# Substitutions in an antibody Fv against a Nonomuraea Ig-like protein

The starting design was an antibody Fv modelled against an Ig-like domain-containing protein from Nonomuraea, with loops from both chains lying across the target's strands and neighbouring loops. Every structure and binding effect here was computed rather than measured, and could be mistaken.

Target: MVGWCIAVLGAAMLAAPSTQAAGGYICVTGEFSQGRVSAENCAGNGLRDVTVIIWYGDAGTYTCRNATFYPLASHLEATGCAV

Starting design: VH: QVQLPESGPRLVKPSETLSLTCSVSGESVSGRNNWWTWIRQHPGKGLEWIGNIYYRGKTDYSPSLKTRLTISIDTSKNQFYLRLNSATAADTAVYYCAREHFDKTAEYLTKIGFDVWGQGTTVTVSS VL: DIVMTQSPLSLPVTPGEPASISCRSSQSLLLSFGITPLDWYLQKPGQSPQLLIYLVSNRASGVPDRFSGSGSGTYFTLKISRVEAEDVGVYYCMQSSYEPPTFGQGTKVEIK

Computed backbone of the complex, before any changes:
């Protein structure tokens, strides 16, 4: 079982991964168009059915069916997204 | 030590453009974890968020000012700018620039808020 | 826009006394992952605002532990356990859960 960690900082925390299918991302900036999120400076995990918070740009909270995270660039590409 | 002095004309005539510069020192405006922000404070009143900019040029504007507002950045000069067209007396305020900081690790992103402010510059819109 | 309402608007204090300021939002500030971007700022006389508390309860760097924040949803509180003379000024809450970020109208803390 892949455990997941939640850092409890009194207010800000990310859901720890349980398995590779669920999770979430928080991104400083990003864009939403035609069901796709392209976001920068992200932290998080998950491959499917993820929640994504974007602070600036197309700011909002999105639910996305699929996510690909590029850790070296801290870049997220997600699809099947809705507000 | 990061500093954010504001500069620009202190008196603006009605209908003219209010233009301000924030000069960032002590760090580069090109940091991935910061957004550069304008906030104003009307005489005897509270604070109003105007808008912000990311070093790559992306902006967000207050809906109430959006039609008159341009925020821009020049990374080579380490400066960002406020331009507010068609000034009226209602634009009389102290204008602050501020840094919004995010503390990021691989697993966490924490929104810290406006952790550095300029000293403020008073702009009066009057004939 | 989310309206932030502070109470009281004026708070005269005697040094050494506790102080409490409340902030109420027109809608819940709670986001996914338990995140609530509710901050407190202090503007001392003649100075720029300074960050005191971020994300409801986290003290910013250099902020004394006599300052504490709490709350959830739509109601938030800043407490000063023992007011010092240097704590006078105007306190603002601010939400950044939803654009545009909005401030409360301010609470002026002054020595009586």
């Amino acid at each position: 079982m892949v455990g997941w960690c939640i850092a409890v900082l009194g207010a800000a925390m990310l859901a720890a991964p349980s398995t590779q299918a669920a999770g979430g991302y928080i991104c400083v900036t990003g864009e939403f168009s035609q069901g796709r999120v392209s976001a920068e400076n992200c932290a998080g995990n998950g491959l499917r059915d993820v929640t994504v918070i974007i602070w600036y740009g197309d700011a909002g909270t999105y639910t996305c069916r699929n996510a690909t995270f590029y850790p070296l660039a801290s870049h997220l590409e997600a699809t099947g997204c809705a507000v | 030590q990061v500093q954010l002095p504001e500069s620009g004309p202190r008196l603006v005539k009605p209908s003219e453009t209010l233009s301000l510069t924030c000069s960032v020192s002590g760090e580069s405006v090109s940091g991935r974890n910061n957004w550069w922000t304008w906030i104003r404070q009307h005489p005897g009143k509270g604070l109003e968020w105007i808008g912000n900019i990311y070093y790559r040029g992306k902006t967000d504007y207050s809906p109430s000012l959006k039609t008159r507002l341009t925020i821009s950045i020049d990374t080579s000069k380490n400066q960002f700018y406020l331009r507010l067209n068609s000034a009226t007396a209602a634009d009389t305020a102290v204008y602050y620039c501020a840094r919004e900081h995010f503390d990021k690790t691989a697993e966490y992103l924490t929104k810290i808020g406006f952790d550095v402010w300029g000293q403020g510059t008073t702009v009066t819109v009057s004939s | 826009d989310i309206v932030m309402t502070q109470s009281p608007l004026s708070l005269p204090v005697t040094p050494g006394e506790p102080a409490s300021i409340s902030c109420r939002s027109s809608q819940s500030l709670l986001l996914s992952f338990g995140i609530t971007p509710l901050d407190w700022y202090l503007q001392k006389p003649g100075q720029s605002p300074q960050l005191l508390i971020y994300l409801v309860s986290n003290r910013a760097s250099g902020v004394p532990d006599r300052f504490s924040g709490s709350g959830s949803g739509t109601y938030f509180t800043l407490k000063i356990s023992r007011v010092e003379a240097e704590d006078v000024g105007v306190y603002y809450c601010m939400q950044s859960s939803y654009e545009p970020p909005t401030f409360g109208q301010g609470t002026k803390v002054e020595i009586k």

Numbering is sequential along each chain. Residues marked heavy or light are the antibody's, and all others are the target's.

Heavy F102 and L109, with light L31, F33, I35 and P37, covered a hydrophobic surface that included I26, V28, I53 and W55. Heavy E100 and K111 hydrogen-bonded to Y56. Heavy R32, N33 and K104 met the region around N41, and heavy K58 formed a salt bridge with E31.

## Round 1: heavy F102R and light E99D

Heavy F102 lay against V28, W55 and Y56, and light E99 touched A59. What this pair did, basically, was sharply reduce predicted binding.

No reliable pose emerged. Burying a charged arginine among hydrophobic side chains would be costly, although the shorter light-chain acid could also have contributed.

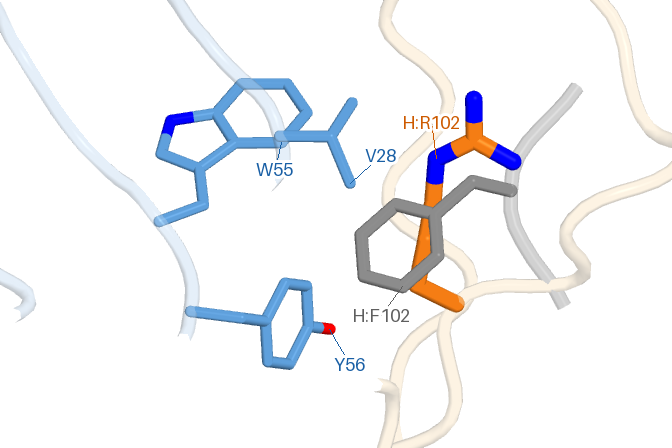
Heavy F102R beside V28, W55 and Y56, with the old side chain gray, the new one orange and target residues blue. Each close-up shows one of several predicted models, with close polar atoms joined by dashes; the discussion ignores those that don't recur across predictions.

## Round 2: heavy F102L and light I35P

This time the heavy F102 substitution came with one at light I35, which rested against I26 and W55. With both in place, the binder was predicted to underperform the running best.

Again the pose was uncertain. Leucine keeps the hydrophobicity but loses the flat ring, and proline restricts the backbone, so either might have spoiled the fit around W55.

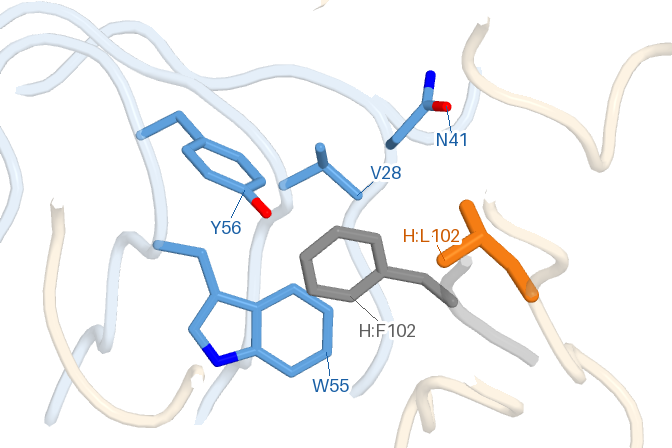
Heavy F102L with V28, N41, W55 and Y56.

## Round 3: heavy Y108S and light S32A

Heavy Y108 only grazed C5 and A43, and light S32 only grazed T51, I53 and T61. With these substitutions, affinity for the target probably increased, and the variant became the running best.

Light A32 settled against I53, while heavy S108 stayed marginally near A43. A methyl group plausibly suited isoleucine better than a hydroxyl did, but the two effects were not separated.

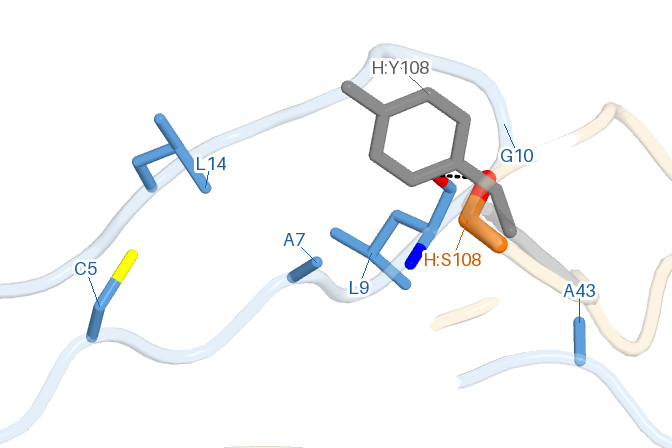
Heavy Y108S with C5, A7, L9, G10, L14 and A43.

## Round 4: heavy N33T, S108Y and L109S, light L55I

Heavy N33 hydrogen-bonded to N41, heavy S108 brushed A43, and heavy L109 covered I26 and V28. Light L55 had no stable contact. For this variant, the predicted strength of binding shrank.

Heavy T33 lost N41, and heavy K111 lost its bond to Y56. The restored heavy Y108 reached I26, while heavy S109 touched I26 and bonded to the backbones of I26 and N41. The new bonds perhaps could not repay those losses and the missing cover over V28.

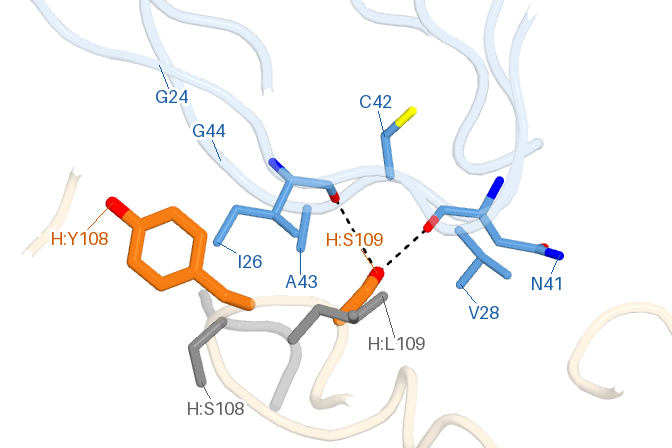
Heavy L109S and S108Y with I26, V28, N41 and neighbouring target residues.

## Round 5: heavy K58G and D103A, light L31F and F33W

Heavy K58 paired with E31, while heavy D103 had no lasting contact. Light L31 touched W55, and light F33 sat on G24, I26, T51 and I53. This set was flagged as probably much looser than the running best.

Light W33 kept the same partners and light F31 added I53, but the salt bridge vanished. Heavy D60 and K111 also lost interactions with Y56, and light I35 left I26. The larger rings may have crowded their neighbours, though the missing charge pair was another candidate.

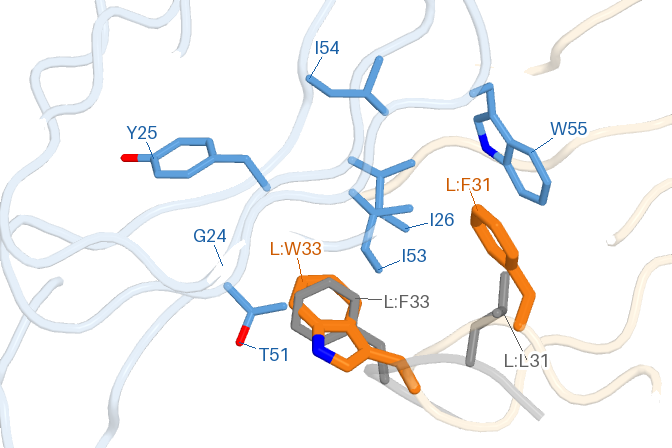
Light F33W and L31F with I26, T51, I53, W55 and nearby target residues.

## Round 6: heavy K104F and K111W, light F33V and L55F

Heavy K104 touched N41 and bonded to S74, and heavy K111 lay along W55 and bonded to Y56. Light F33 covered its patch around I26, while light L55 made no regular contact. After these substitutions, predicted affinity was far lower.

The complex could not be modelled with confidence. Two flexible hydrogen-bond donors had become bulky rings and a broad contact residue had shrunk, leaving several possible causes.

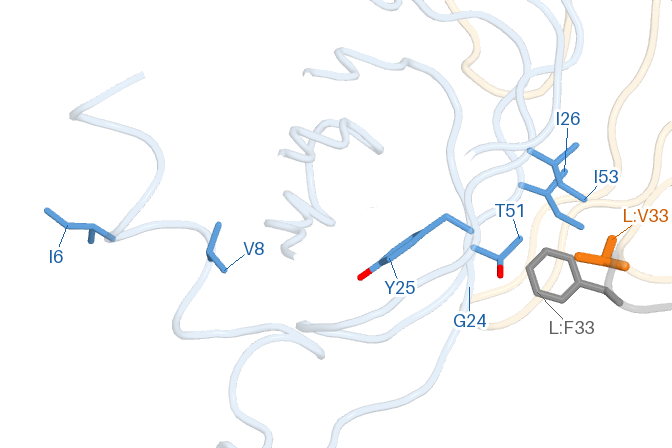
Light F33V with G24, I26, T51, I53 and nearby target residues.

## Round 7: light F33S

Light F33, spanning G24, I26, T51 and I53, was now changed alone. What light F33S did, basically, was cut predicted binding drastically.

There was no dependable pose. Glycine's lack of a side chain leaves room for a ring beside the two isoleucines, and a small polar serine presumably could not fill it. The earlier valine and tryptophan variants fitted a preference for phenylalanine, although both carried other substitutions.

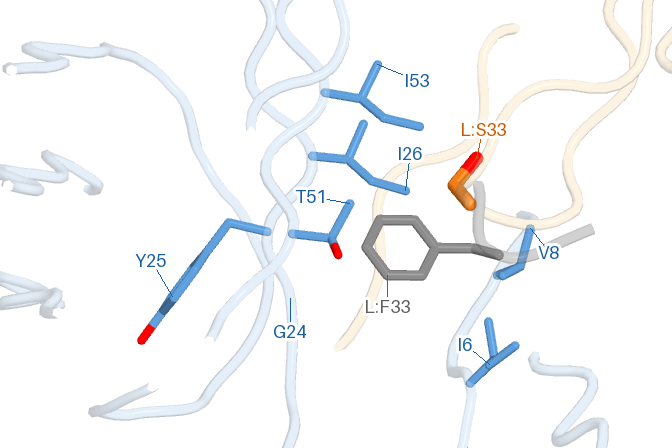
Light F33S, laid onto the earlier design's pose, with G24, I26, T51, I53 and nearby target residues.

## Round 8: heavy E100D

Heavy E100, in CDR-H3, both touched Y56 and hydrogen-bonded to it. With heavy E100D in place, the binder was predicted to outperform the running best by a wide margin, and replaced it.

Aspartate kept both interactions, but the pose shifted. Heavy R32 gained contact with N41, heavy N52 with Y56, and heavy Y54 with V28. Holding the tyrosine with an acid one methylene shorter probably let the surrounding loops seat more closely.

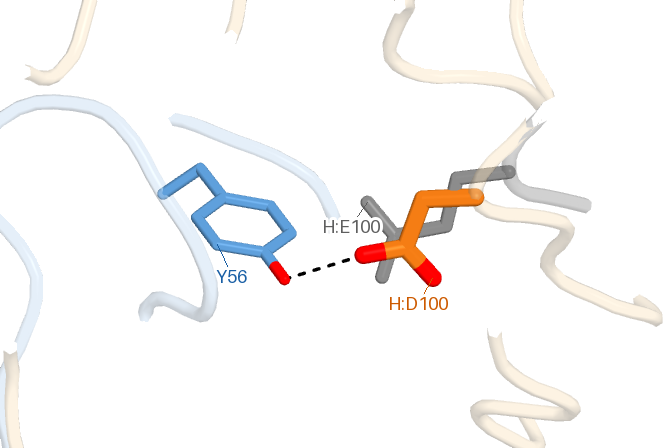
Heavy E100D beside Y56.

## Round 9: heavy Y55R and K104L

Heavy Y55 had no consistent contact, whereas heavy K104 lay against N41 and C42 and bonded to S74. With this pair, affinity probably decreased a great deal.

Heavy R55 stayed unengaged, and heavy L104 kept only N41. Heavy R32 and Y54 gained bonds to N41, but heavy N33 lost its own and heavy Y54 left V28. Leucine cannot donate lysine's hydrogen bond, which may have unsettled this polar edge.

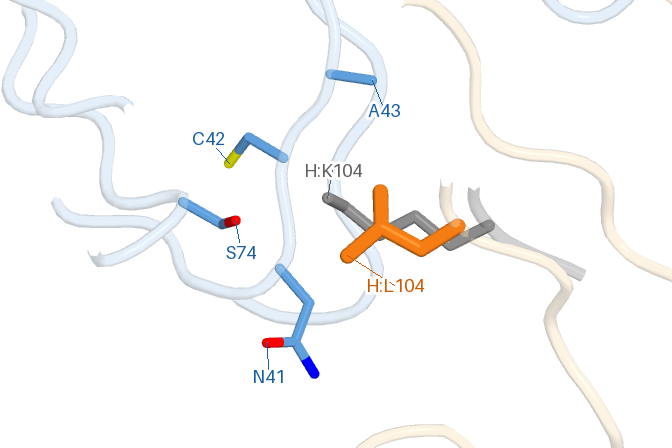
Heavy K104L with N41, C42, A43 and S74.

## Round 10: heavy Y55R and D60N, light Y98Q and E99L

Heavy D60 bonded to the G57 backbone and light E99 touched A59. Neither heavy Y55 nor light Y98 held a contact. For this variant, the computed strength of binding grew, and all four substitutions entered the running best.

Heavy N60 kept the backbone bond and light L99 touched Y56 as well as A59, while heavy R55 and light Q98 remained unengaged. Heavy R56 lost a salt bridge to E40. Extra nonpolar cover on Y56 was a plausible benefit, though it was not isolated. Heavy Y55R was evidently tolerable here, which cast more suspicion on heavy K104L in round 9.

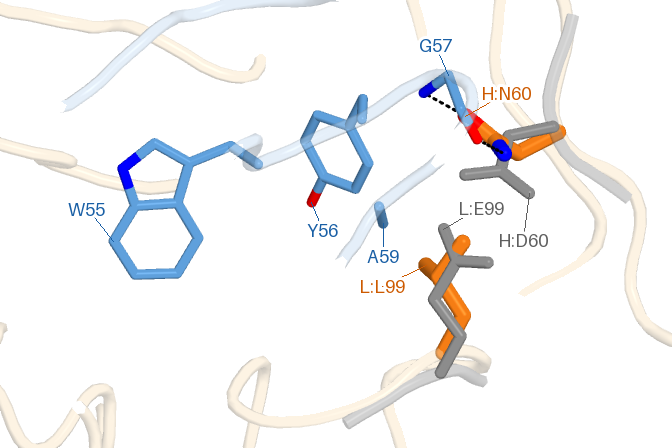
Light E99L and heavy D60N with W55, Y56, G57 and A59.

## Round 11: heavy Y54H, D100T and S108M, light P37L

Heavy Y54 lay on V28 and T29, heavy D100 held Y56, heavy S108 skimmed A43, and light P37 touched W55. This combination was flagged as probably far looser than the running best.

Heavy H54 disengaged and heavy T100 hardly reached Y56, while heavy M108 and light L37 kept their predecessors' contacts. Heavy R32, N33 and W35 lost bonds to A73, N41 and V28 respectively, although heavy W35 now rested on V28 and heavy N60 on Y56. Losing the acid's hold on Y56 may have helped unseat the heavy chain.

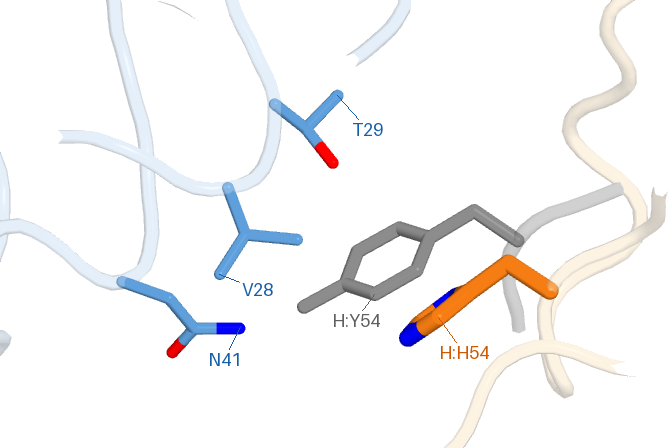
Heavy Y54H with V28, T29 and N41.

## Round 12: heavy T105S

Heavy T105 made only a glancing contact with A43. After heavy T105S, predicted affinity was about the same, and the running best stayed.

Serine made no persistent contact, suggesting that threonine's methyl group had contributed little.

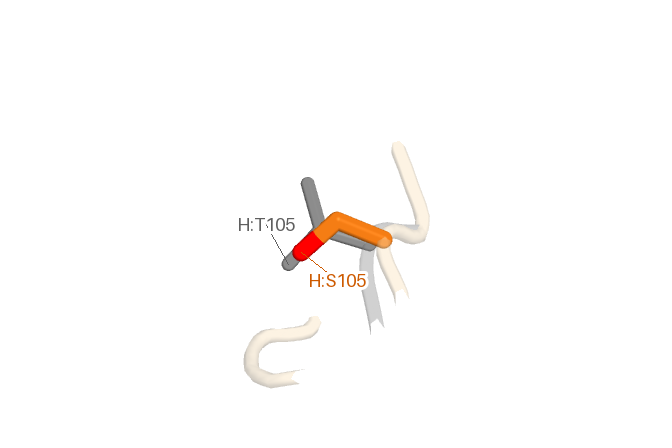
Heavy T105S, with no target residue close enough to be drawn.

## Round 13: heavy Y54G and K58F

Heavy Y54 covered V28 and T29, and heavy K58 touched G57 and paired with E31. What these substitutions did, basically, was reduce predicted binding.

Heavy G54 touched nothing, and heavy F58 met E31 without a charge to offer. Heavy W35 traded its V28 backbone bond for one to T29, and heavy R56 regained its E40 salt bridge. That apparently did not make up for the lost ring and the E31 pairing.

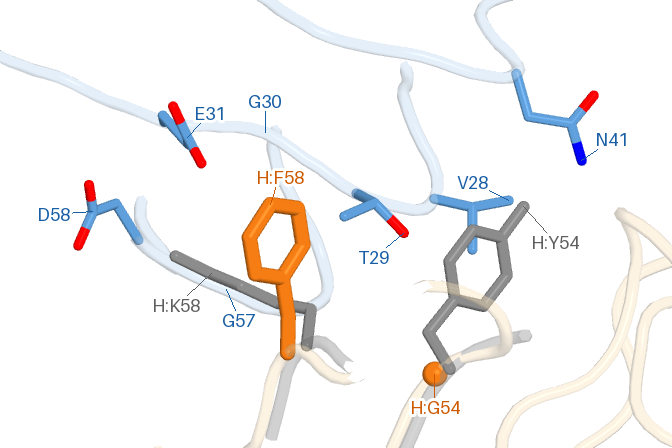
Heavy K58F and Y54G with V28, T29, E31, G57 and nearby target residues.

## Round 14: heavy N60Y and L109M

Heavy N60 bonded to the G57 backbone, and heavy L109 lay across I26, C27 and V28. With this pair in place, the binder was predicted to fall far short of the running best.

Heavy Y60 lost contact, heavy M109 exchanged C27 for N41, and heavy W35 lost its V28 backbone bond. Tyrosine was probably too long to reproduce the short polar link, and methionine may have fitted the strand less snugly than branched leucine.

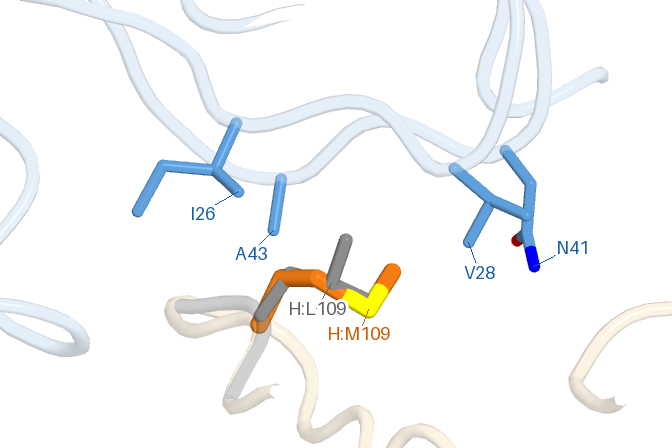
Heavy L109M with I26, V28, N41 and A43, the old binder laid onto the new pose.

## Round 15: heavy R32G, F102S and S108T, light I35G

Heavy R32 engaged N41 and the A73 backbone, heavy F102 met V28, W55 and Y56, and heavy S108 brushed A43. Light I35 touched I26 and W55. With these substitutions, affinity probably dropped steeply.

Both glycines lost contact, heavy S102 only skimmed V28, and heavy K58 left G57. Heavy T108 stayed marginal. Stripping so much side chain likely left the hydrophobic centre poorly covered.

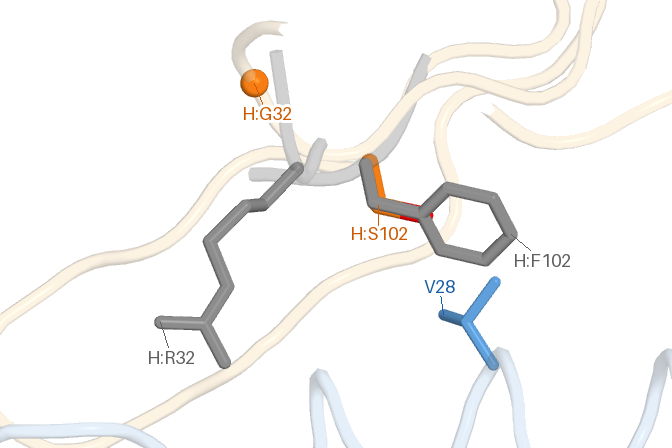
Heavy R32G and F102S with V28, the old binder laid onto the new pose.

## Round 16: heavy R32K

Heavy R32 lay against N41, bonded to it through its own backbone, and also bonded to the A73 backbone. For the heavy R32K variant, the predicted strength of binding persisted, and the running best was retained.

Lysine kept only the backbone bond to N41, while heavy R56 regained its salt bridge with E40. Either arginine's extra contacts mattered little or the bridge offset their loss.

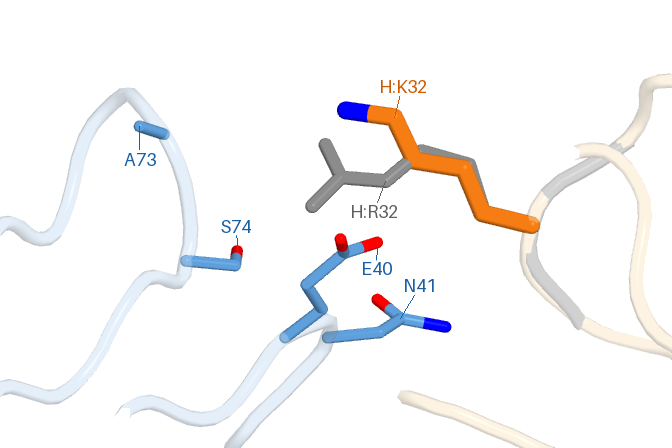
Heavy R32K with E40, N41, A73 and S74.

## The overall best and what the target wants

The best design came from round 10. It carried heavy Y55R, D60N, E100D and Y108S with light S32A, Y98Q and E99L. Its interface was modelled confidently, and it was predicted to bind far better than the start.

Final design: VH: QVQLPESGPRLVKPSETLSLTCSVSGESVSGRNNWWTWIRQHPGKGLEWIGNIYRRGKTNYSPSLKTRLTISIDTSKNQFYLRLNSATAADTAVYYCARDHFDKTAESLTKIGFDVWGQGTTVTVSS VL: DIVMTQSPLSLPVTPGEPASISCRSSQSLLLAFGITPLDWYLQKPGQSPQLLIYLVSNRASGVPDRFSGSGSGTYFTLKISRVEAEDVGVYYCMQSSQLPPTFGQGTKVEIK

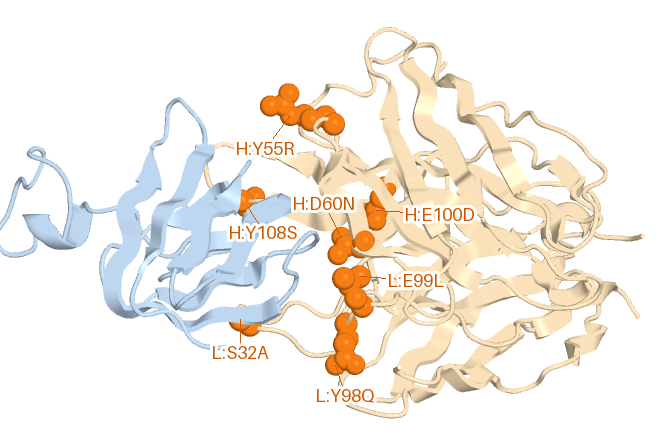
The final complex, with the target pale blue, the binder pale orange and side chains that differ from the start as orange spheres.

The clearest preferences came from single substitutions. The predictions favored aspartate over glutamate at heavy 100, bonded to Y56, and phenylalanine over serine at light 33, covering G24, I26, T51 and I53.

Less directly, they favored well-fitted hydrophobic side chains over I26, V28, W55 and Y56: rings at heavy 54 and 102, leucine at heavy 109 and light 99, and isoleucine at light 35, with a small alanine at light 32 beside I53. Around that centre they favored polar partners, namely heavy K58 for E31, heavy N33 for N41, heavy K104 for S74 and a short polar residue at heavy 60 for the G57 backbone. These preferences all rested on combined substitutions.

Heavy 32 tolerated lysine and heavy 105 tolerated serine. The predictions argued against shrinking the central hydrophobic residues, putting charge at heavy 102, or replacing polar contacts with greasy bulk. New contacts alone did not signal improvement, since several variants gained some and were still predicted to bind less well.